Client: The site I want to cover mixes greasy and charged surface. Proline, leucine and methionine side chains sit beside arginine, lysine and aspartate, so a binder has to bury the first group without leaving the second unpaired. The target is maleamate amidohydrolase, a bacterial enzyme that releases ammonia from maleamate. The binder is a 93-residue minibinder.

Target sequence: MTHISQHPDFAFFQERGFAVRLGFGKRPAVMVIDLTKGFTDPARPLGADLAPQIGTANALLDAAAARNVPVIFTCVRYDDPLMRDAGLWAIKQKGSMSLAASGDGHEIDGRLHRREHDAVLYKKYASCFFGTDLASRLQNLGVDTLILTGTSTSGCVRATAVDACQMGFRPMIVAEGVGDRSAAAHTQSLFDLETKYADVVSLDETLAYLRGLPAGDAA
Starting binder sequence: SKEKNKVQFAEFKQAAKTLEEVQSLDDLDDEEKEYARNLYGEYFVPLMKLDKENSPDGDGKFSDEQLKKFDRVIDKIDFSDDIRDRLLDVIDN

Here is the predicted structure of the unmutated complex.
Amino acid sequence: MTHISQHPDFAFFQERGFAVRLGFGKRPAVMVIDLTKGFTDPARPLGADLAPQIGTANALLDAAAARNVPVIFTCVRYDDPLMRDAGLWAIKQKGSMSLAASGDGHEIDGRLHRREHDAVLYKKYASCFFGTDLASRLQNLGVDTLILTGTSTSGCVRATAVDACQMGFRPMIVAEGVGDRSAAAHTQSLFDLETKYADVVSLDETLAYLRGLPAGDAA
Amino acid sequence: SKEKNKVQFAEFKQAAKTLEEVQSLDDLDDEEKEYARNLYGEYFVPLMKLDKENSPDGDGKFSDEQLKKFDRVIDKIDFSDDIRDRLLDVIDN
């Protein structure tokens, strides 16, 4: 995870002016992307064993709660039994059926330290910004920094980080808090994100940042 | 393992129930109902393969309860010949 500098092309990108760190801003939100039963249970068609990432997310959730930092959970859910709200994704990824509203694949994993008032954003596609109210929520909260956890590193996490960068939110990918079904896709996606769009940060430095924030007003 | 097998069979049962409900809807036409049968059938094939791989005894065999449920769904739902053949292939092989 923290071995991005060991990627054979890292020095080349760095020499060409890539991989310049953004740094954390002043007003973060913590996002827990798609850590739902359909994705976190390795027995499910779309699943992987994400227990370590859940543990990292919980550490961040607890720190966020202590500082009244906004938390947003995301879930992929399809409400049409003909999957018409999944569009081409229903064709490209047959396992999308496991996220149907009739089942429990869209339900947030019960191991997560989710509080009842924590925001839940339902989406149909990869980026948490695509077709949702996420951008307006973040603007209304005055957020300038997105701390990203969840799954998959190569999918929803990556797409969300790219959009966040393009919209002027500082994306901070917590390396220990993101996961994927493929180690190769995970590693390459973190490299791409670090070099072009985001900062890949450790759990420890993220906790230090959160603990150093002024105590915020209750949201 | 036994827990993975239970989860996969539960996924099948939930989707099969939804497909049966869709087949009975008055406001869907024949083409929409056929689209649903194909969509769910394409999901069932890999799901049943995954279930088979996680058989409790590691022998790649379905339980009597599973076989009874699969047969009922296959008999009840008018899947296309292609989907039906692929489902039966998972059961038999």
């Amino acid at each position: 995870m923290t071995h991005i500098s060991q990627h054979p092309d890292f020095a080349f990108f760095q020499e060409r002016g890539f991989a310049v760190r953004l740094g954390f801003g002043k007003r973060p939100a913590v996002m827990v992307i798609d850590l739902t039963k359909g994705f976190t249970d390795p027995a499910r068609p779309l699943g992987a064993d994400l227990a370590p990432q859940i543990g990292t997310a919980n550490a961040l959730l607890d720190a966020a709660a202590a500082r009244n930092v906004p938390v947003i959970f995301t879930c992929v859910r399809y409400d049409d039994p003909l999957m018409r709200d999944a569009g081409l994704w229903a064709i490209k990824q047959k396992g999308s059926m496991s996220l149907a509203a009739s089942g429990d694949g869209h339900e947030i994993d019960g191991r997560l330290h989710r509080r009842e008032h924590d925001a839940v954003l339902y989406k149909k596609y990869a980026s948490c910004f695509f077709g949702t109210d996420l951008a307006s929520r973040l603007q209304n909260l005055g957020v300038d920094t997105l701390i990203l956890t969840g799954t998959s590193t190569s999918g929803c996490v990556r797409a969300t980080a790219v959009d966040a960068c393009q919209m002027g939110f500082r994306p901070m990918i917590v390396a220990e808090g993101v996961g994927d079904r493929s180690a190769a896709a995970h590693t390459q996606s973190l490299f791409d994100l670090e070099t072009k769009y985001a900062d890949v940060v450790s759990l420890d430095e993220t906790l230090a940042y959160l603990r150093g924030l002024p105590a915020g007003d209750a949201a | 393992s036994k827990e993975k097998n239970k989860v996969q069979f539960a996924e099948f049962k939930q989707a099969a129930k939804t497909l049966e409900e869709v087949q009975s809807l008055d406001d869907l036409d024949d083409e929409e109902k056929e689209y649903a049968r194909n969509l769910y059938g394409e999901y069932f094939v890999p799901l049943m393969k995954l279930d088979k791989e996680n058989s409790p005894d590691g022998d790649g065999k379905f339980s009597d309860e599973q076989l009874k449920k699969f047969d009922r769904v296959i008999d009840k739902i008018d899947f296309s010949d292609d989907i039906r053949d692929r489902l039966l292939d998972v059961i038999d092989n």

Consultant: One caution first: the structures are modelled, and every effect on binding comes from a computed interface score, not an experiment. In the starting model, two binder helices and the loop between them face the target. On helix 1, E11 forms a salt bridge with target R44, and Q8 and Q14 hydrogen-bond to the backbone of target A43 and S102. On helix 2, E32 pairs with target R84, while L39, Y40 and Y43 cover the greasy middle around target L82 and M97. L28, in the loop, also rests on L82.

Client: Begin with Y40M. Y40 is on helix 2, where it packs against target M97 and its side chain hydrogen-bonds to the backbone of target P81. What does methionine do there?

Consultant: The variant underperforms the starting design in silico, so Y40 stays. The model doesn't settle on a placement for M40, so its contacts can't be read. A likely reason is that methionine is greasy enough for M97 but has no hydroxyl to replace the hydrogen bond.

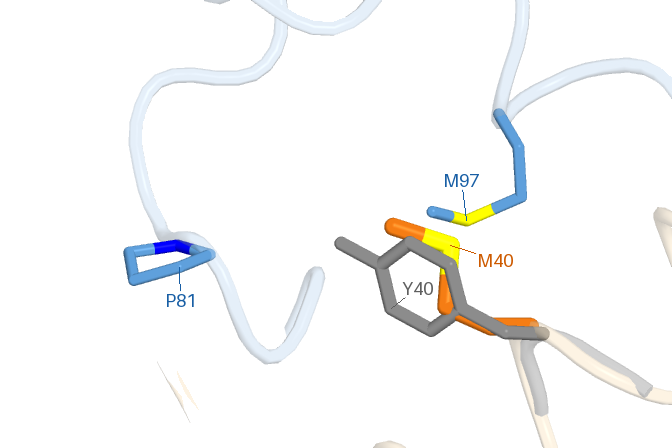
Close-up of Y40M near target P81 and M97, with the old side chain in gray, the new one in orange and the target's residues in blue. In every panel, a dashed line is a polar contact in that particular model; the text follows the consensus of the predictions, so the two can differ.

Client: Next, a double mutation on helix 1: K4F and E11K. K4 packs against target A43. E11 packs against target R44 and forms a salt bridge with it, though it also lies near the like-charged target D104.

Consultant: The pair is predicted to bind worse, and the current lead is still the starting design. Neither new side chain has a dependable modelled position. K11 would put a positive charge where R44 already has one, which may explain the loss, but the effect of K4F can't be separated from it.

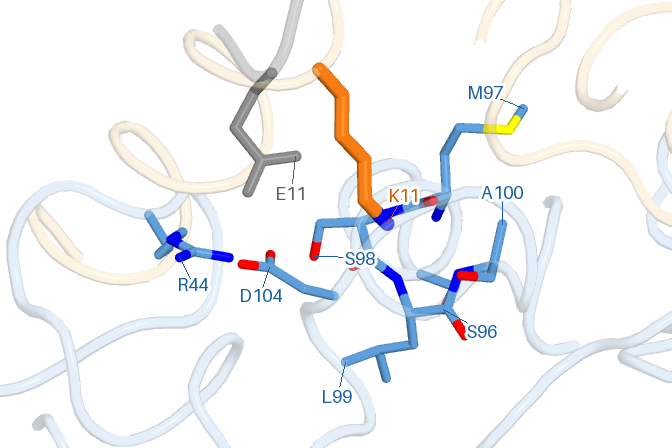
Close-up of E11K, laid onto the earlier design's pose, with target R44 and D104 among the residues drawn.

Client: In the loop, L28 packs against target L82. What about L28Q?

Consultant: The predicted effect is negative, and L28 is kept. Where Q28 sits is uncertain in the model. Glutamine is polar, so it is probably a poorer partner than leucine for a greasy residue like L82.

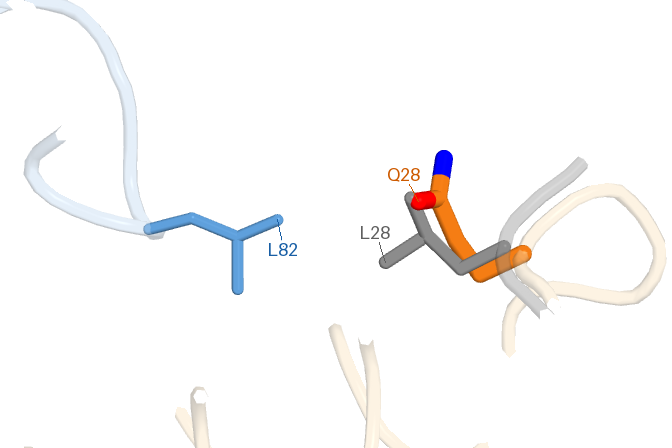
Close-up of L28Q, laid onto the earlier design's pose, with target L82.

Client: Q8N and Y40I together? Q8 packs against target A43 and its side chain hydrogen-bonds to that residue's backbone. Y40 has the contacts with P81 and M97 we covered.

Consultant: This variant also ranks below the current lead, which doesn't change. Both replacements are poorly placed in the model. Isoleucine, like methionine, can't make tyrosine's hydrogen bond, and asparagine is shorter than glutamine. Either could contribute, and the variant doesn't say which does.

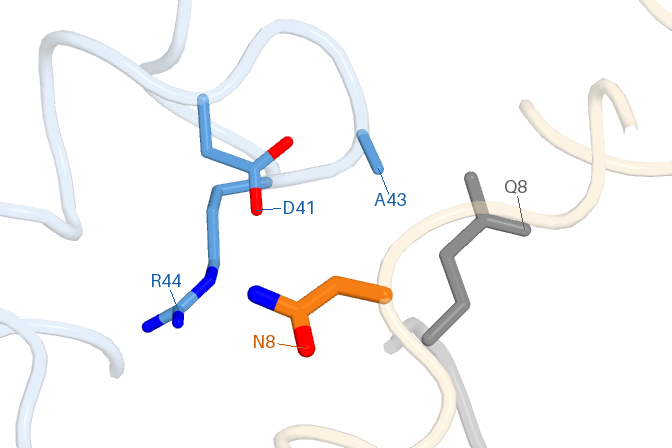
Close-up of Q8N, laid onto the earlier design's pose, with target D41, A43 and R44.

Client: D26P is another loop mutation. D26 has no steady contact with the target.

Consultant: Even so, the variant is predicted to bind worse, and D26 remains. No contact explains the result, and the model is unsure of P26. Proline restricts the backbone, so it may disturb the loop that carries L28.

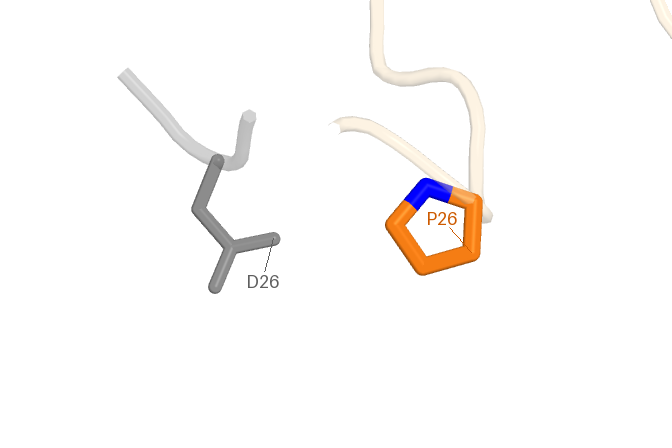
Close-up of D26P, laid onto the earlier design's pose, with no target residue close enough to be drawn.

Client: Now N5Q with L50M. N5, on helix 1, has no steady target contact. L50, near the end of helix 2, makes only faint contact with target A43, R44 and P45.

Consultant: This one outperforms the current lead in silico, so both mutations are carried forward. M50 now packs against A43, R44 and P45, while Q5 still touches nothing steadily. Methionine's longer, flexible side chain may cover that patch better. The contacts point to M50, though the pair was changed together.

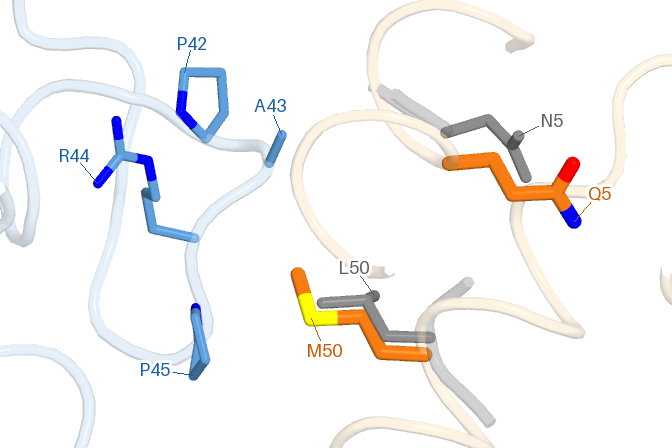
Close-up of L50M and N5Q, with target P42, A43, R44 and P45.

Client: Back to the loop with L28Y. The leucine there packs against target L82.

Consultant: The predicted effect is positive, and Y28 joins the current lead. It keeps the contact with L82, although V22 on helix 1 loses its packing on target P81. Tyrosine's larger aromatic face probably covers L82 more fully, enough to outweigh that loss.

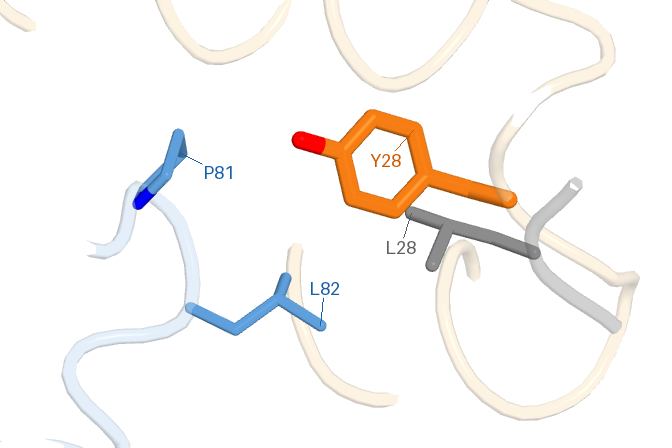
Close-up of L28Y, with target P81 and L82.

Client: S24A, near the end of helix 1? S24 has no steady target contact.

Consultant: It makes no clear difference in the predictions, so S24 is kept. A24 has no steady contact either, which fits a position that plays little direct part in the interface.

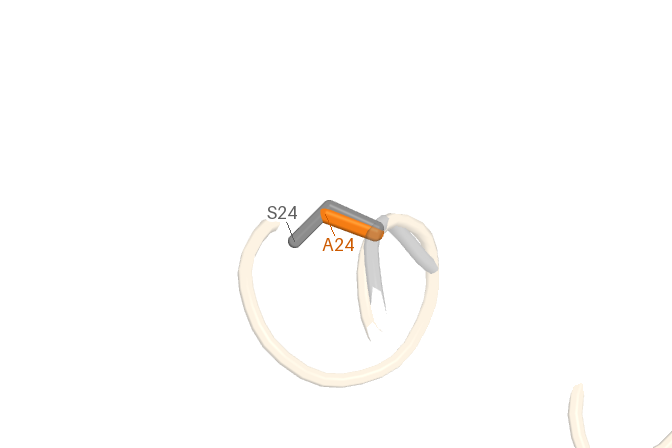
Close-up of S24A, with no target residue close enough to be drawn.

Client: On helix 2, E32A and L47M. E32 packs against target L82 and forms a salt bridge with target R84. L47 only brushes target P45.

Consultant: The drop is large: this variant is predicted to bind far worse, and both mutations are dropped. The model places neither A32 nor M47 reliably. Alanine has no charge to pair with R84, which is a plausible cause, but L47M came along and its share is unknown.

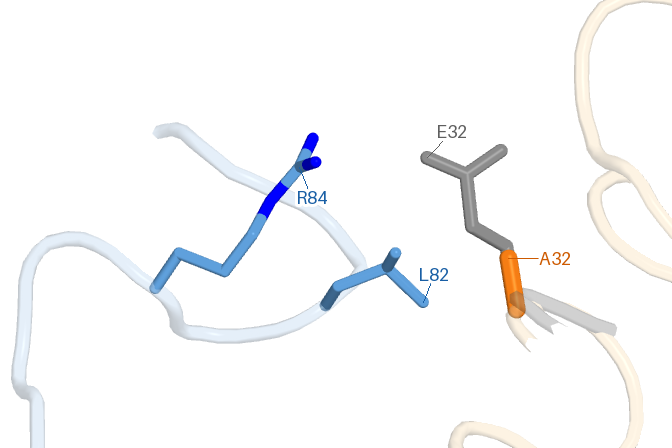
Close-up of E32A, with target L82 and R84.

Client: What if Y28 goes back to leucine, with E53K added? Y28 packs against target L82, and E53, far along helix 2, has no steady contact.

Consultant: That variant falls far behind the current lead in silico, so Y28 and E53 stay. Neither new residue has a trustworthy position. Losing the aromatic ring fits the direction of the result, but the contacts don't explain its size, and E53K may add to it.

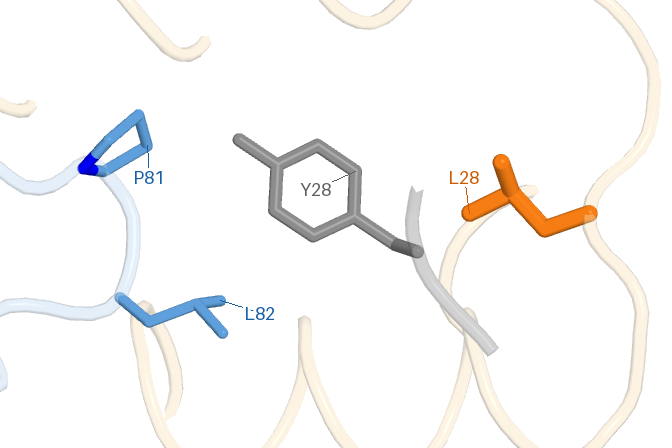
Close-up of Y28L, laid onto the earlier design's pose, with target P81 and L82.

Client: The same Y28L, this time with K6E? K6 is on helix 1 and has no steady target contact.

Consultant: Again the predicted effect is negative, though less severe, and the current lead holds. L28 now only grazes L82. V22 regains its packing on P81 and Y43 gains contact with target S98, yet these don't make up the difference. Leucine's smaller surface is the likelier reason, since E6 touches nothing steadily.

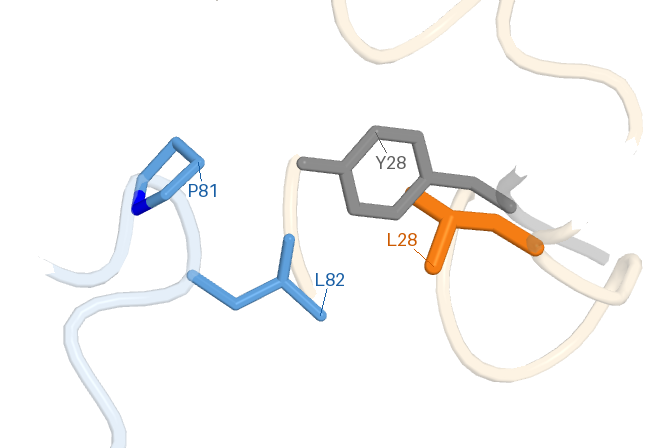
Close-up of Y28L, with target P81 and L82.

Client: And Y28L with M50L, which restores leucine at both positions? M50 packs against target A43, R44 and P45.

Consultant: It is predicted to bind far worse, so Y28 and M50 are both retained. The model gives no reliable position for either leucine. The result agrees with the earlier gains at these positions, but it can't divide the loss between them.

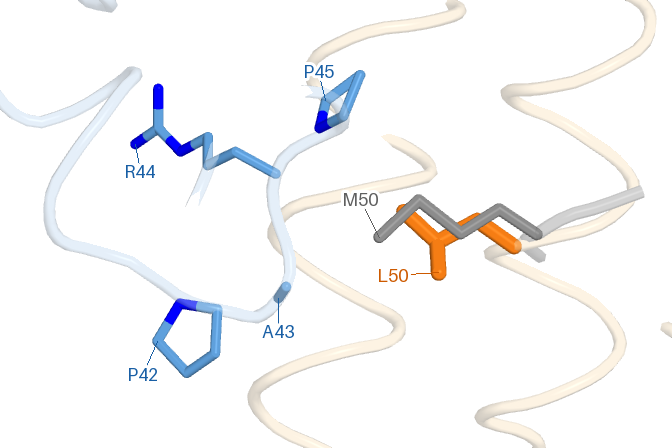
Close-up of M50L, with target P42, A43, R44 and P45.

Client: Try K4M with D51M. K4 packs against target A43, and D51, on helix 2, has no steady contact.

Consultant: This variant outperforms the current lead in silico, and both methionines are carried forward. M4 still packs against A43, M51 makes no steady contact, and Y43 gains packing on target P45. An uncharged, greasy side chain may suit A43 better than lysine does, but the two mutations aren't separated.

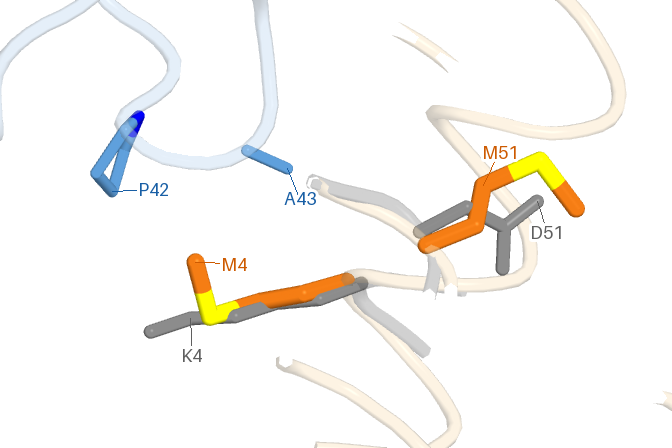
Close-up of K4M and D51M, with target P42 and A43.

Client: Q5N returns position 5 to asparagine. Q5 has no steady target contact.

Consultant: The predictions barely distinguish it from the current lead, so Q5 stays. N5 has no steady contact either. That makes it more likely that L50M, not N5Q, drove the earlier gain they shared.

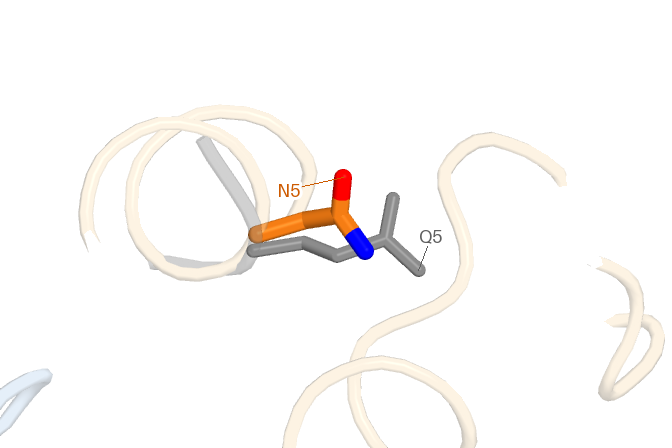
Close-up of Q5N, with no target residue close enough to be drawn.

Client: Y28V, then, as a single mutation in the loop? Y28 packs against target L82.

Consultant: Valine underperforms, and Y28 remains. V28 scarcely reaches L82, and L39 on helix 2 loses its packing there too, while V22 regains P81. Valine is much smaller than tyrosine, so it probably leaves L82 less covered.

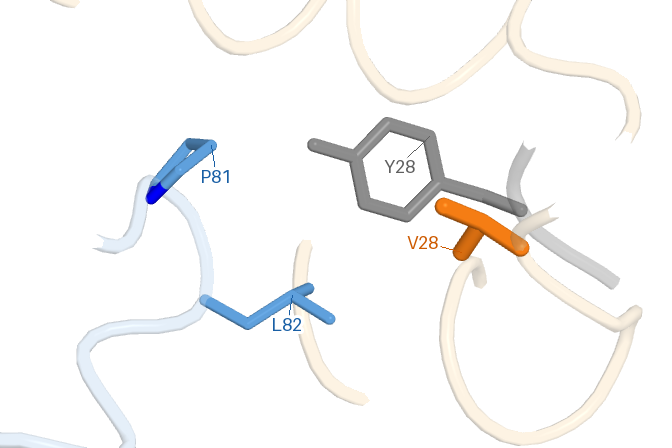
Close-up of Y28V, with target P81 and L82.

Client: P46L, on helix 2? P46 has no steady contact with the target.

Consultant: The variant is predicted to bind better, and L46 enters the current lead. L46 packs against target P45 and K94, and its neighbor L47 now packs against P45 as well. Y43 gives up its contacts with P45 and target G95. The new greasy surface, which can also lie along the carbon chain of K94, probably outweighs that.

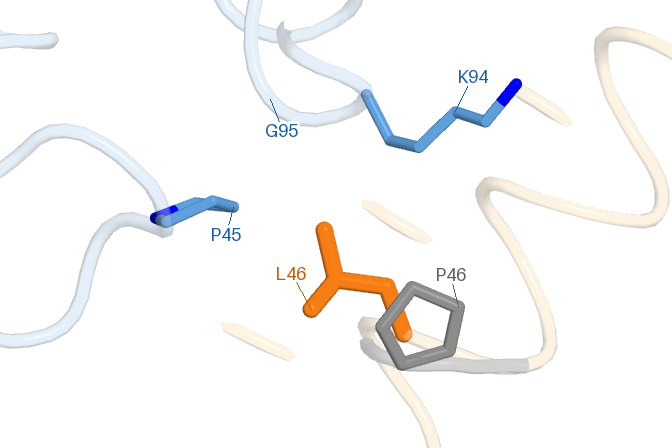
Close-up of P46L, with target P45, K94 and G95.

Client: Two helix 2 tyrosines at once: Y35L and Y40F. Y35 packs against target L82. Y40 packs against M97 and hydrogen-bonds to the backbone of P81.

Consultant: The pair ranks below the current lead, and both tyrosines stay. L35 loses steady contact with L82. F40 still packs against M97 but, without a hydroxyl, loses the hydrogen bond. Q14 gains one to the backbone of S102, which isn't enough to compensate. Either loss could matter, and they can't be weighed separately.

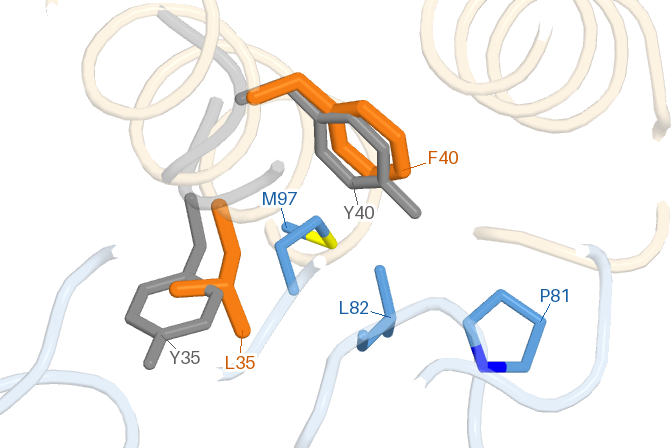
Close-up of Y40F and Y35L, with target P81, L82 and M97.

Client: Q5N again, now with V45I on helix 2? Neither Q5 nor V45 has a steady target contact.

Consultant: The predicted effect is negligible, and the current lead is unchanged. N5 and I45 make no steady contacts. M4 picks up packing on target P42, but that brings no clear gain.

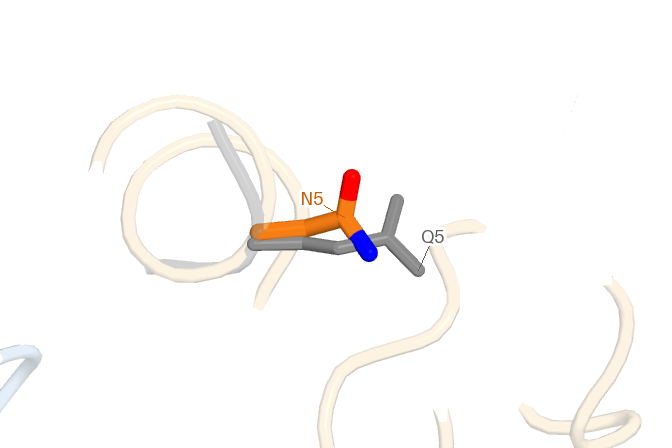
Close-up of Q5N, with no target residue close enough to be drawn.

Client: Which design comes out best overall?

Consultant: The one carrying K4M, N5Q, L28Y, P46L, L50M and D51M. It is predicted to bind far better than the starting design, though whether it binds at all is untested.

Final binder sequence: SKEMQKVQFAEFKQAAKTLEEVQSLDDYDDEEKEYARNLYGEYFVLLMKMMKENSPDGDGKFSDEQLKKFDRVIDKIDFSDDIRDRLLDVIDN

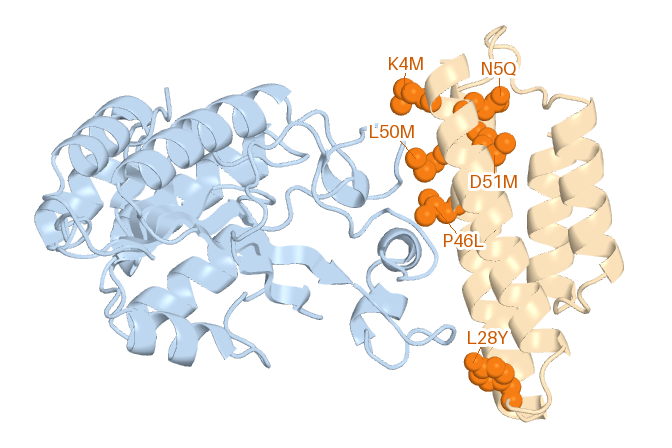
The whole final complex, with the target in pale blue, the binder in pale orange and the side chains that differ from the start as orange spheres.

Client: So what does this target want from a binder?

Consultant: The predictions favor a broad aromatic side chain at position 28 to cover target L82: tyrosine ranks above leucine there, and glutamine and valine also fall short. They favor tyrosine at 40, which both packs against M97 and hydrogen-bonds to the backbone of P81. Methionine alone ranks worse there, and isoleucine and phenylalanine do so in company.

Around target P45, flexible greasy side chains do well. Leucine at 46 helps by itself, and methionine at 50 probably helps, though it arrived with N5Q. Methionine at 4, beside A43, is promising but came with D51M.

For the charges, the predictions favor keeping acids at 11 and 32, facing target R44 and R84. Both lessons rest on double mutations, so they stay tentative, as does keeping Y35 against L82 and Q8 at the backbone of A43.

What to avoid is a small or polar residue at 28, the loss of the hydroxyl at 40, and proline at 26, even though D26 touches nothing. Positions 5 and 24 tolerate the changes tried, so effort is better spent where the binder meets the target.